Mutating a minibinder against a transposase-like protein

The target is a transposase-like protein, or possibly one domain of it.

Target sequence: MVKEYHTSSSVSILIYHLVWVTKYRNKALDHETRRMLDRKIREILEENSCKAEALTVMPNHVHLEVAMPPWMSVTVLIKKLKGTTARWLFKQKPELREQFYHHHLWSPSYFARTVGNCSEETIKHYVETQWERPYK

Starting minibinder: SKEIERKVAALTKEAKAAKTLDELYDAEDKLLDLVNETRGPDADLVAAAEDVVEAMIMEMEARENQ

Predicted structure:
């Protein structure tokens, strides 16, 4: 079941597919590093009230399908993810820094799109009940 | 908040005065720390400033690689 965010006045299901790449698309992320990044990304997401619905760390890029609360912007989240992981990883593996110029593990750009994967029954229920009967 | 606005303005000025990539990276690091320390509209403000500094870095990197 996908993550729902409830307030006293709303229910939201906000899923994004995010992709970002290493600087110059370097295939510098070995198996150990990819597992370290997987764990760290999940940690950062939890600290920010987000949930990884799917996460794959490839040798030169990351695919993340993330549930976000309505008060979190994609821009802020991606900067927290890129900035924290890059600085943390270079502390854990200083030798990796030699493959990247200064603090730039990641390229500055990213891809984002919404994922409309809320079930049709869920949407229909909310529309027909006009938000008077939220999910439990 | 007025405090975060002042910090962002100071870091943006620091980046605009930078003469080397190292100086730009220092300003970027401070902005990234600030993004991690802030929430809501304050974090949005800091993130926007970091985008500007990131563009400055990309421009300076491009000039140095020609």
């Amino acid at each position: 079941m996908v993550k729902e965010y409830h307030t006293s006045s709303s229910v939201s299901i906000l899923i994004y597919h995010l992709v970002w790449v290493t600087k110059y698309r370097n295939k510098a992320l070995d198996h150990e590093t990819r597992r370290m990044l997987d764990r760290k990304i999940r940690e950062i997401l939890e600290e920010n009230s987000c949930k990884a619905e799917a996460l794959t760390v490839m040798p030169n890029h990351v695919h993340l399908e993330v549930a976000m609360p309505p008060w979190m912007s994609v821009t802020v989240l991606i900067k927290k993810l890129k900035g924290t992981t890059a600085r943390w990883l270079f502390k854990q593996k200083p030798e990796l820094r030699e493959q990247f110029y200064h603090h730039h593990l990641w390229s500055p750009s990213y891809f984002a799109r919404t994922v409309g994967n809320c079930s049709e029954e869920t949407i229909k229920h909310y529309v027909e009940t006009q938000w008077e009967r939220p999910y439990k | 908040s007025k405090e975060i606005e002042r910090k962002v303005a100071a870091l943006t000025k620091e980046a605009k005065a930078a003469k080397t990539l190292d100086e730009l990276y220092d300003a970027e690091d401070k902005l990234l720390d600030l993004v991690n320390e802030t929430r809501g509209p304050d974090a949005d403000l800091v993130a926007a400033a970091e985008d500007v500094v990131e563009a400055m870095i990309m421009e300076m990197e491009a000039r140095e690689n020609q």

All the complexes described here are predicted, and every effect on binding is inferred from those models rather than measured.

1. The first mutant is E50R, and computed binding drops sharply. In the starting design, Glu50 on binder helix 3 lies against target Lys79 and forms a salt bridge with it. Arginine puts a positive charge beside that lysine, and the likely repulsion would explain why the mutant has no reliable pose. The starting design remains the baseline.

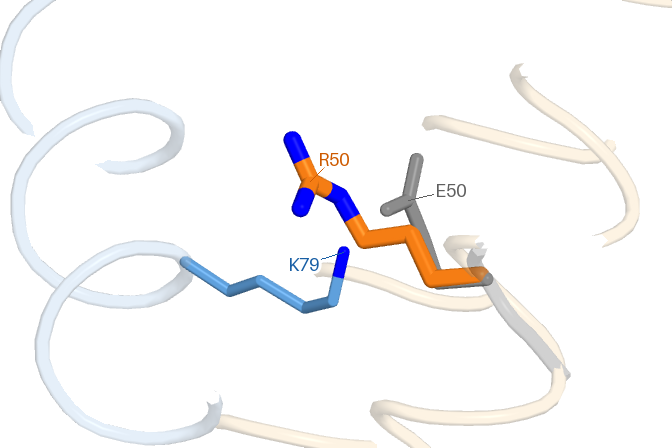
E50R overlaid on the baseline pose near target Lys79, with the old side chain in gray, the new one in orange and the target in blue. Only one of the repeated predictions is pictured each time, with dashes for its possible hydrogen bonds; the text counts only contacts that most of the models share.

2. With D44Y, the modelled interaction gets weaker. Asp44, on binder helix 3, hydrogen bonds to Ser73 in a target loop. Tyrosine can hydrogen bond too, but its hydroxyl sits at the far end of a large ring, probably out of position for this partner. The docking becomes uncertain, and Asp44 stays.

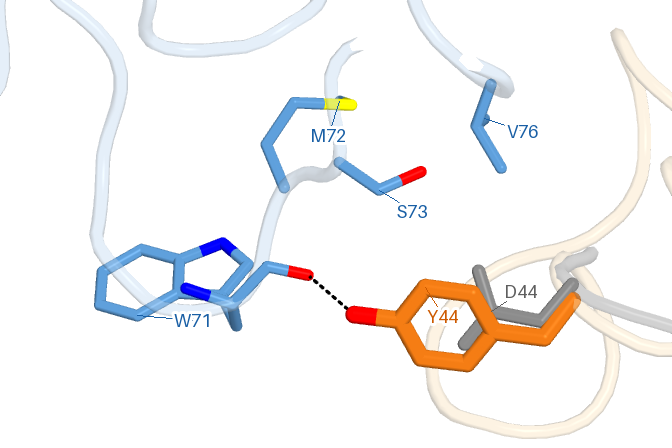
D44Y with target Trp71, Met72, Ser73 and Val76.

3. Combining E37A, D51S and M58Q gives a design that is expected to be a stronger binder. On binder helix 3, position 51 trades a salt bridge with target Lys79 for a hydrogen bond, while Gln58 rests on target Pro108 as the methionine did. Position 37, on helix 2, has no steady contact either way. Binder Glu50 and Glu54 already pair with Lys79, so another acid may be unnecessary, although the gain cannot be assigned to any one mutation. This becomes the baseline.

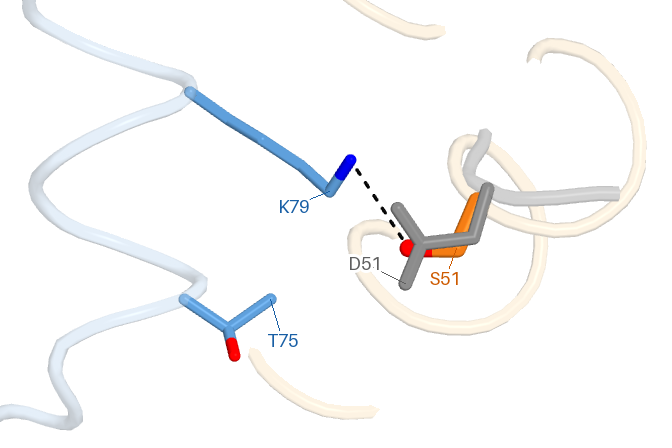
D51S with target Thr75 and Lys79.

4. Y25F, E28I and N36L together come out far behind in the prediction. All lie on binder helix 2, where Tyr25 sits against target His102 and His104, Glu28 hydrogen bonds to His104, and Asn36 hydrogen bonds to Thr84. Phenylalanine preserves the ring, but the isoleucine and leucine side chains cannot hydrogen bond. Losing those polar links may be why no convincing complex emerges. The baseline is unchanged.

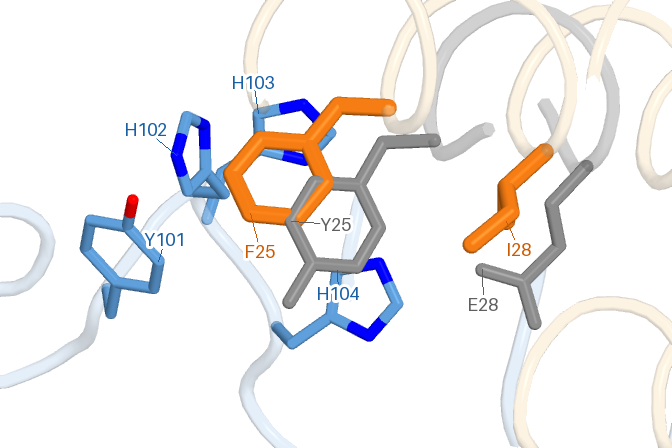
Y25F and E28I overlaid on the baseline pose, with target Tyr101 and His102 to His104.

5. For D29N, D44L and S51I, the predicted effect is strongly negative. In this baseline, binder Asp29 only grazes target Arg87 and His103, and Asp44 only brushes Ser73 and Val76, whereas Ser51 hydrogen bonds to Lys79. The mutant removes two negative charges facing a basic surface and replaces the serine hydroxyl with a branched hydrocarbon. Any of these could contribute to the loss of a dependable pose, and none is kept.

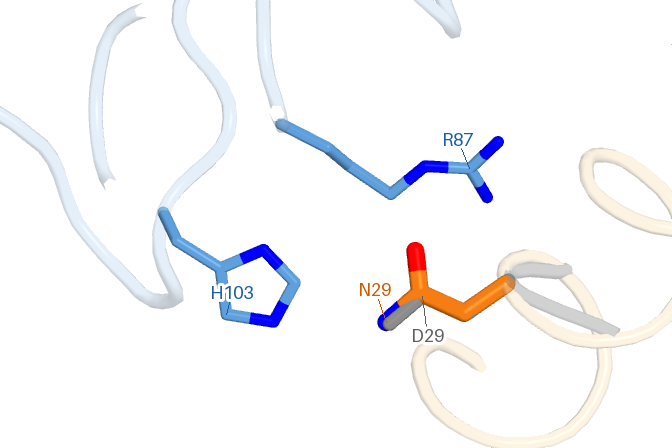
D29N overlaid on the baseline pose, with target Arg87 and His103.

6. The mutations D33E, E61D and E64D make the modelled interaction much weaker. Asp33 on binder helix 2 forms a salt bridge with target Arg87. Near the end of helix 3, Glu61 pairs with target Lys23, and Glu64 just reaches Tyr101. Every charge is preserved and each side chain changes by only one methylene, yet the binder no longer docks reliably. Reach may therefore matter at one or more of these sites. The baseline stands.

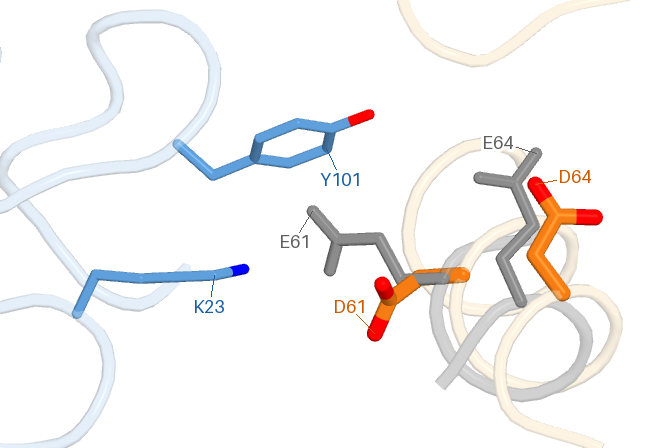
E61D and E64D overlaid on the baseline pose, with target Lys23 and Tyr101.

7. With E14Q, V35L and E59V, computed binding goes up. Val35 on binder helix 2 lies against target Lys80 and makes a backbone hydrogen bond to it. Leucine loses that bond but packs against both Lys79 and Lys80, whose long aliphatic stems suit a hydrophobic partner. Positions 14 and 59, on helices 1 and 3, make no steady contact before or after. The broader packing is a plausible explanation, though it is not tested alone, and all three mutations enter the baseline.

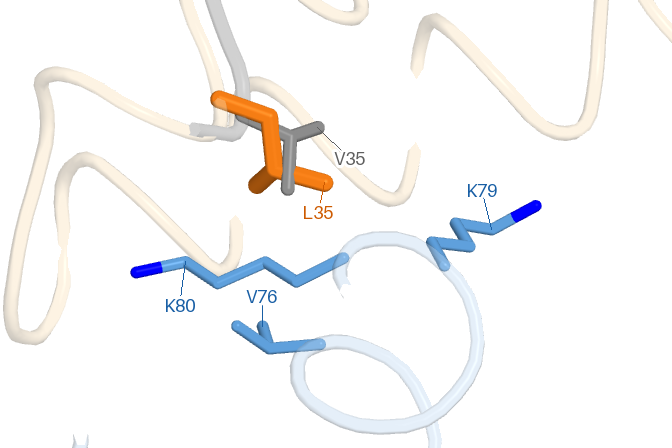
V35L with target Val76, Lys79 and Lys80.

8. D22E alone is expected to be a much weaker binder. Asp22, early in binder helix 2, hydrogen bonds to target His102 in the starting design but hardly meets it in the present baseline. The longer glutamate leaves the model without a trustworthy pose. So light a contact does not explain so large an effect. Aspartate is retained.

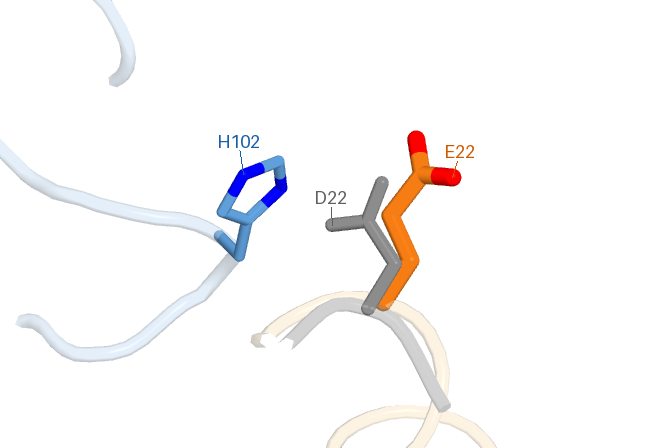
D22E overlaid on the baseline pose, with target His102.

9. The mutant carrying D44N, E50I and S51E comes out behind in the prediction. Binder Asn44 keeps the hydrogen bond to target Ser73. Ile50 still lies against Lys79 but cannot form a salt bridge, and Glu51 merely packs against that lysine where serine made a hydrogen bond. Elsewhere, binder Leu32 gains contact with target Arg87, and binder Thr38 loses a backbone hydrogen bond to Lys80. The likeliest reading is that packing alone serves Lys79 less well than packing with polar bonds. The baseline does not change.

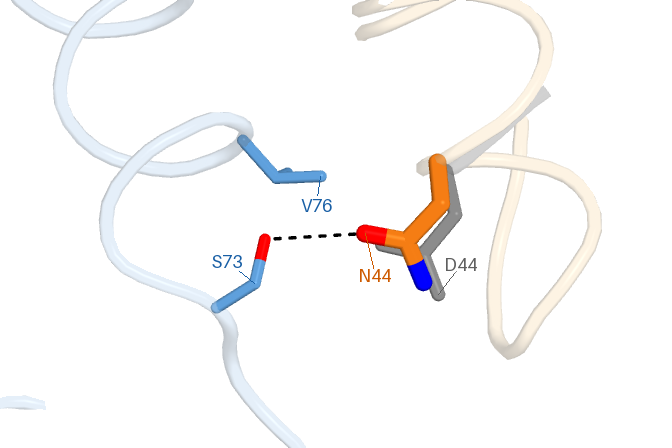
D44N with target Ser73 and Val76.

10. Making E28Y, D29F and L35K sends computed binding steeply down. Along binder helix 2, Glu28 hydrogen bonds to target His104, Asp29 makes a backbone hydrogen bond to Arg87, and Leu35 covers Lys79 and Lys80. The mutant replaces two acids with bulky rings and sets a lysine against two target lysines. Crowding and repulsion could both account for its uncertain placement, and it is dropped.

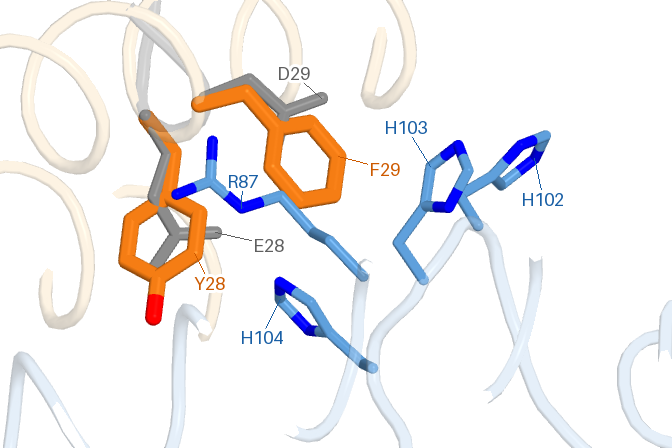
D29F and E28Y overlaid on the baseline pose, with target Arg87 and His102 to His104.

11. Y25E, A43G and E61K have a large negative predicted effect. The binder gives up the ring that lies on target His102 and His104, along with the methyl group that touches Val76, and glycine may also loosen helix 3. At position 61, the salt-bridge partner of target Lys23 becomes a like charge. No credible pose remains to distinguish these possible costs, so the baseline holds.

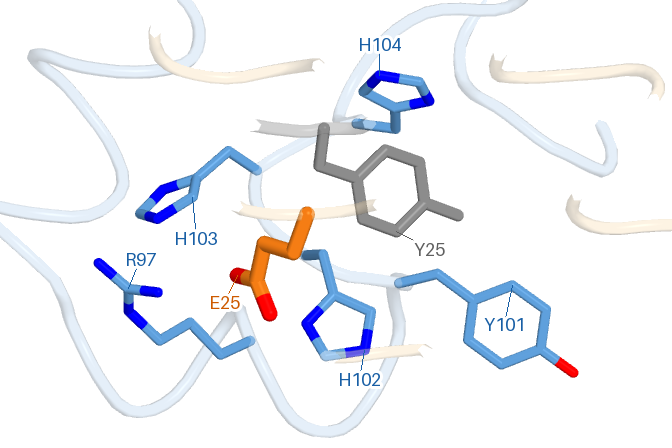
Y25E overlaid on the baseline pose, with target Arg97, Tyr101 and His102 to His104.

12. With D22E, E61R and N65A, the modelled interaction becomes far weaker, and the docking is again unreliable. Binder Arg61 would face target Lys23 in place of a complementary acid, while Asn65 has no steady contact to lose. Repulsion is plausible, but D22E is already very costly alone, so this says little about position 61. None of the mutations is adopted.

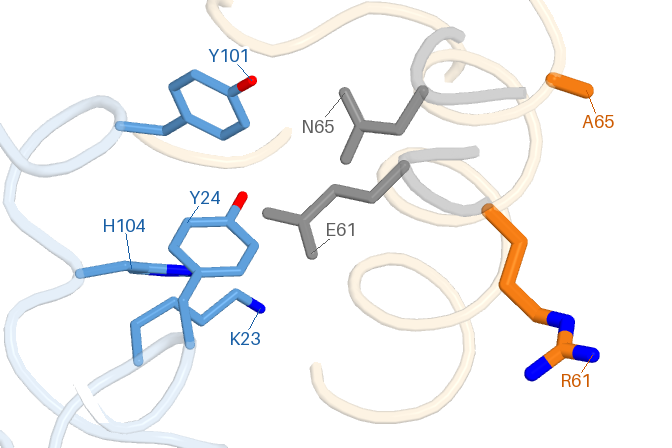
E61R and N65A overlaid on the baseline pose, with target Lys23, Tyr24, Tyr101 and His104.

13. The single mutation S51K puts the design far behind in the prediction. Binder Ser51 accepts a hydrogen bond from target Lys79, which a protonated lysine cannot do. The new side chain is also long and positive, and the model finds no secure way to dock it. As with E50R, a basic residue beside Lys79 appears poorly tolerated. Serine stays.

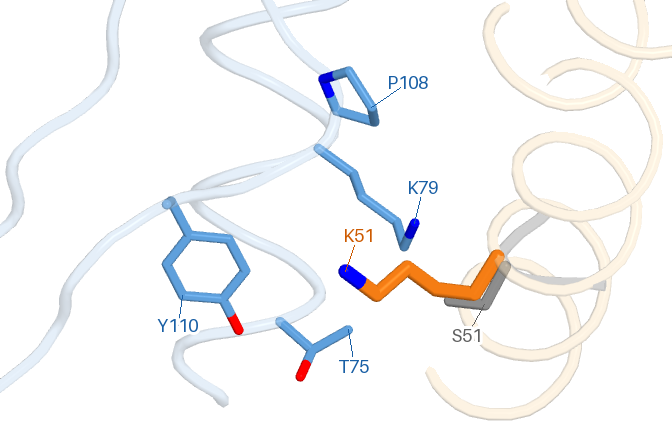
S51K overlaid on the baseline pose, with target Thr75, Lys79, Pro108 and Tyr110.

14. E28H, L32Q and L35E yield what is expected to be a much weaker binder. Besides changing the partner of target His104, they make two hydrophobic positions on binder helix 2 polar: Leu32 lies over target Gly83, and Leu35 over Lys79 and Lys80. Glutamate might seem a good match for those lysines, but this patch may need nonpolar cover more than charge. With several changes and no firm pose, that remains an inference. The baseline is kept.

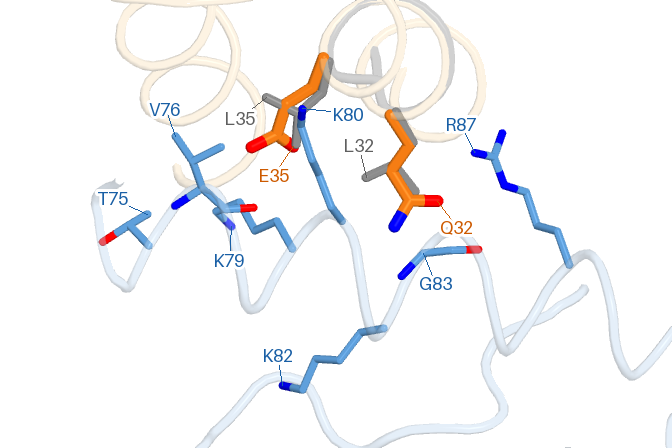
L32Q and L35E overlaid on the baseline pose, with target residues including Lys79, Lys80, Gly83 and Arg87.

15. For R39T, the predicted effect is positive. Arg39, in the binder loop between helices 2 and 3, hydrogen bonds to the backbone of target Glu47 but also brings its charge close to Lys80. Threonine makes no steady target contact, and neighbouring Thr38 loses its backbone hydrogen bond to Lys80. Meanwhile, binder Asp29 gains a salt bridge with target Arg87, and Leu32 packs against the same arginine. Relieving the repulsion and engaging Arg87 more fully seem to outweigh the lost bonds. This mutant is the new baseline.

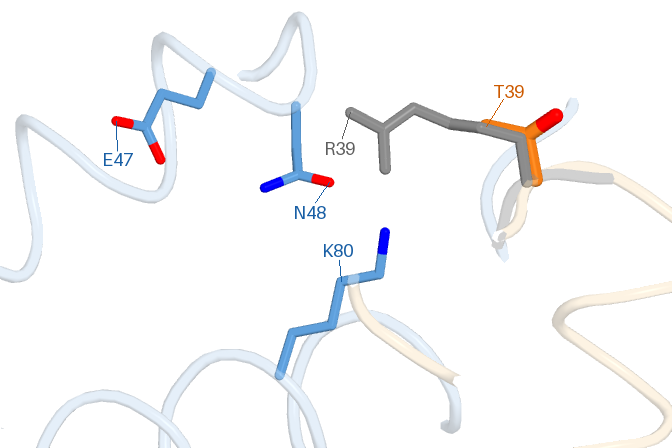
R39T with target Glu47, Asn48 and Lys80.

16. When L21A, A43R and A47E are combined, computed binding falls a long way. On binder helix 3, Ala43 sits against target Val76, and Ala47 against Val76 and Lys79. Long, charged side chains probably fit badly where the helices approach so closely, even with an acid near Lys79. Leu21 has no steady target contact, though shortening it could disturb the binder's own packing. The pose is unresolved, and the mutations are discarded.

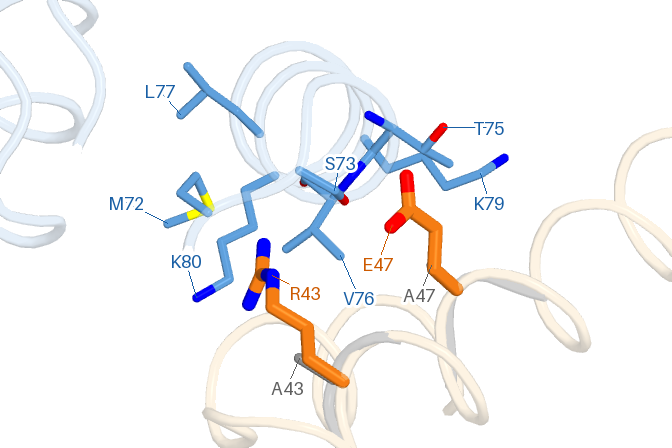
A47E and A43R overlaid on the baseline pose, with target residues including Ser73, Val76, Lys79 and Lys80.

17. With A27V, the modelled interaction gets stronger. Position 27 is on binder helix 2, and neither alanine nor valine makes steady contact with the target, so the contacts do not explain the gain. The extra bulk might help the binder's helices pack together, but that is conjecture. Val27 joins the baseline.

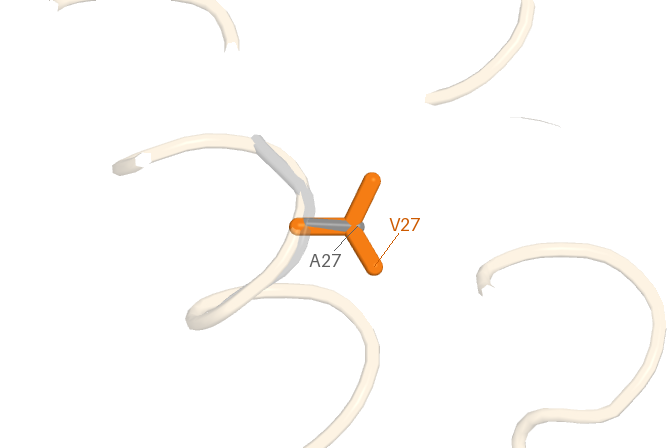
A27V, with no target residue close enough to be drawn.

18. Q58W is expected to be a weaker binder. On binder helix 3, both glutamine and tryptophan rest against target Pro108. Aromatic rings often pack well on proline, but here the larger side chain finds no new partner and may be awkward to accommodate. Gln58 stays.

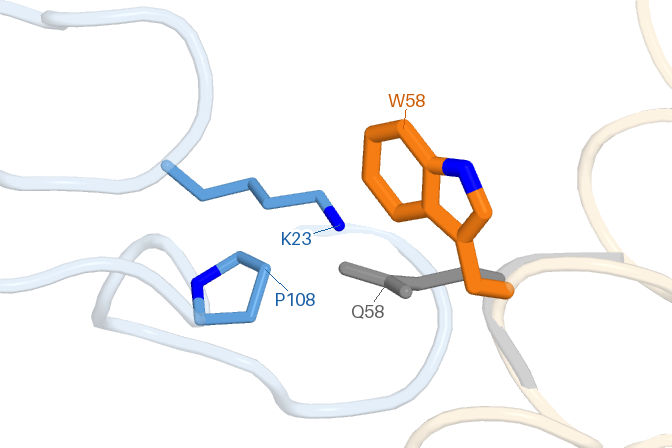
Q58W with target Lys23 and Pro108.

The best design overall is mutant 17, which carries E14Q, A27V, V35L, E37A, R39T, D51S, M58Q and E59V. It comes out far ahead of the starting design in the prediction, and its interface is modelled with confidence.

Final sequence: SKEIERKVAALTKQAKAAKTLDELYDVEDKLLDLLNATTGPDADLVAAAESVVEAMIQVMEARENQ

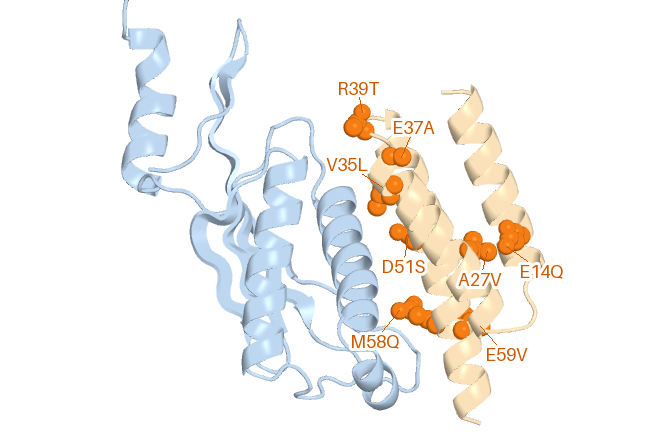
The final complex, with the target in pale blue, the binder in pale orange and side chains that differ from the start as orange spheres.

The predictions favor a binder that meets this basic surface with well-placed acids and close nonpolar packing. Target Lys79 is central, forming salt bridges with binder Glu50 and Glu54 and a hydrogen bond with the small, neutral Ser51. Target Arg87 pairs with binder Asp29 and Asp33, and target Lys23 with Glu61. Along the target helix, binder Leu35 covers Val76, Lys79 and Lys80, and Leu32 covers Gly83 and Arg87. Binder Ala43 and Ala47 allow a close approach, and Asn36 hydrogen bonds to target Thr84.

At the target loops, the favored design offers an aromatic Tyr25 to His103 and His104, a hydrogen-bonding Glu28 and a nonpolar Ile57 to His104, and a medium-sized Gln58 to Pro108. Many of these preferences rest on the modelled contacts and on grouped mutations. The single mutations give the clearest guidance: avoid positive charge at binder positions 39, 50 and 51, near target Lys79 and Lys80, avoid tyrosine at 44 and tryptophan at 58, and prefer aspartate to glutamate at 22 and valine to alanine at 27.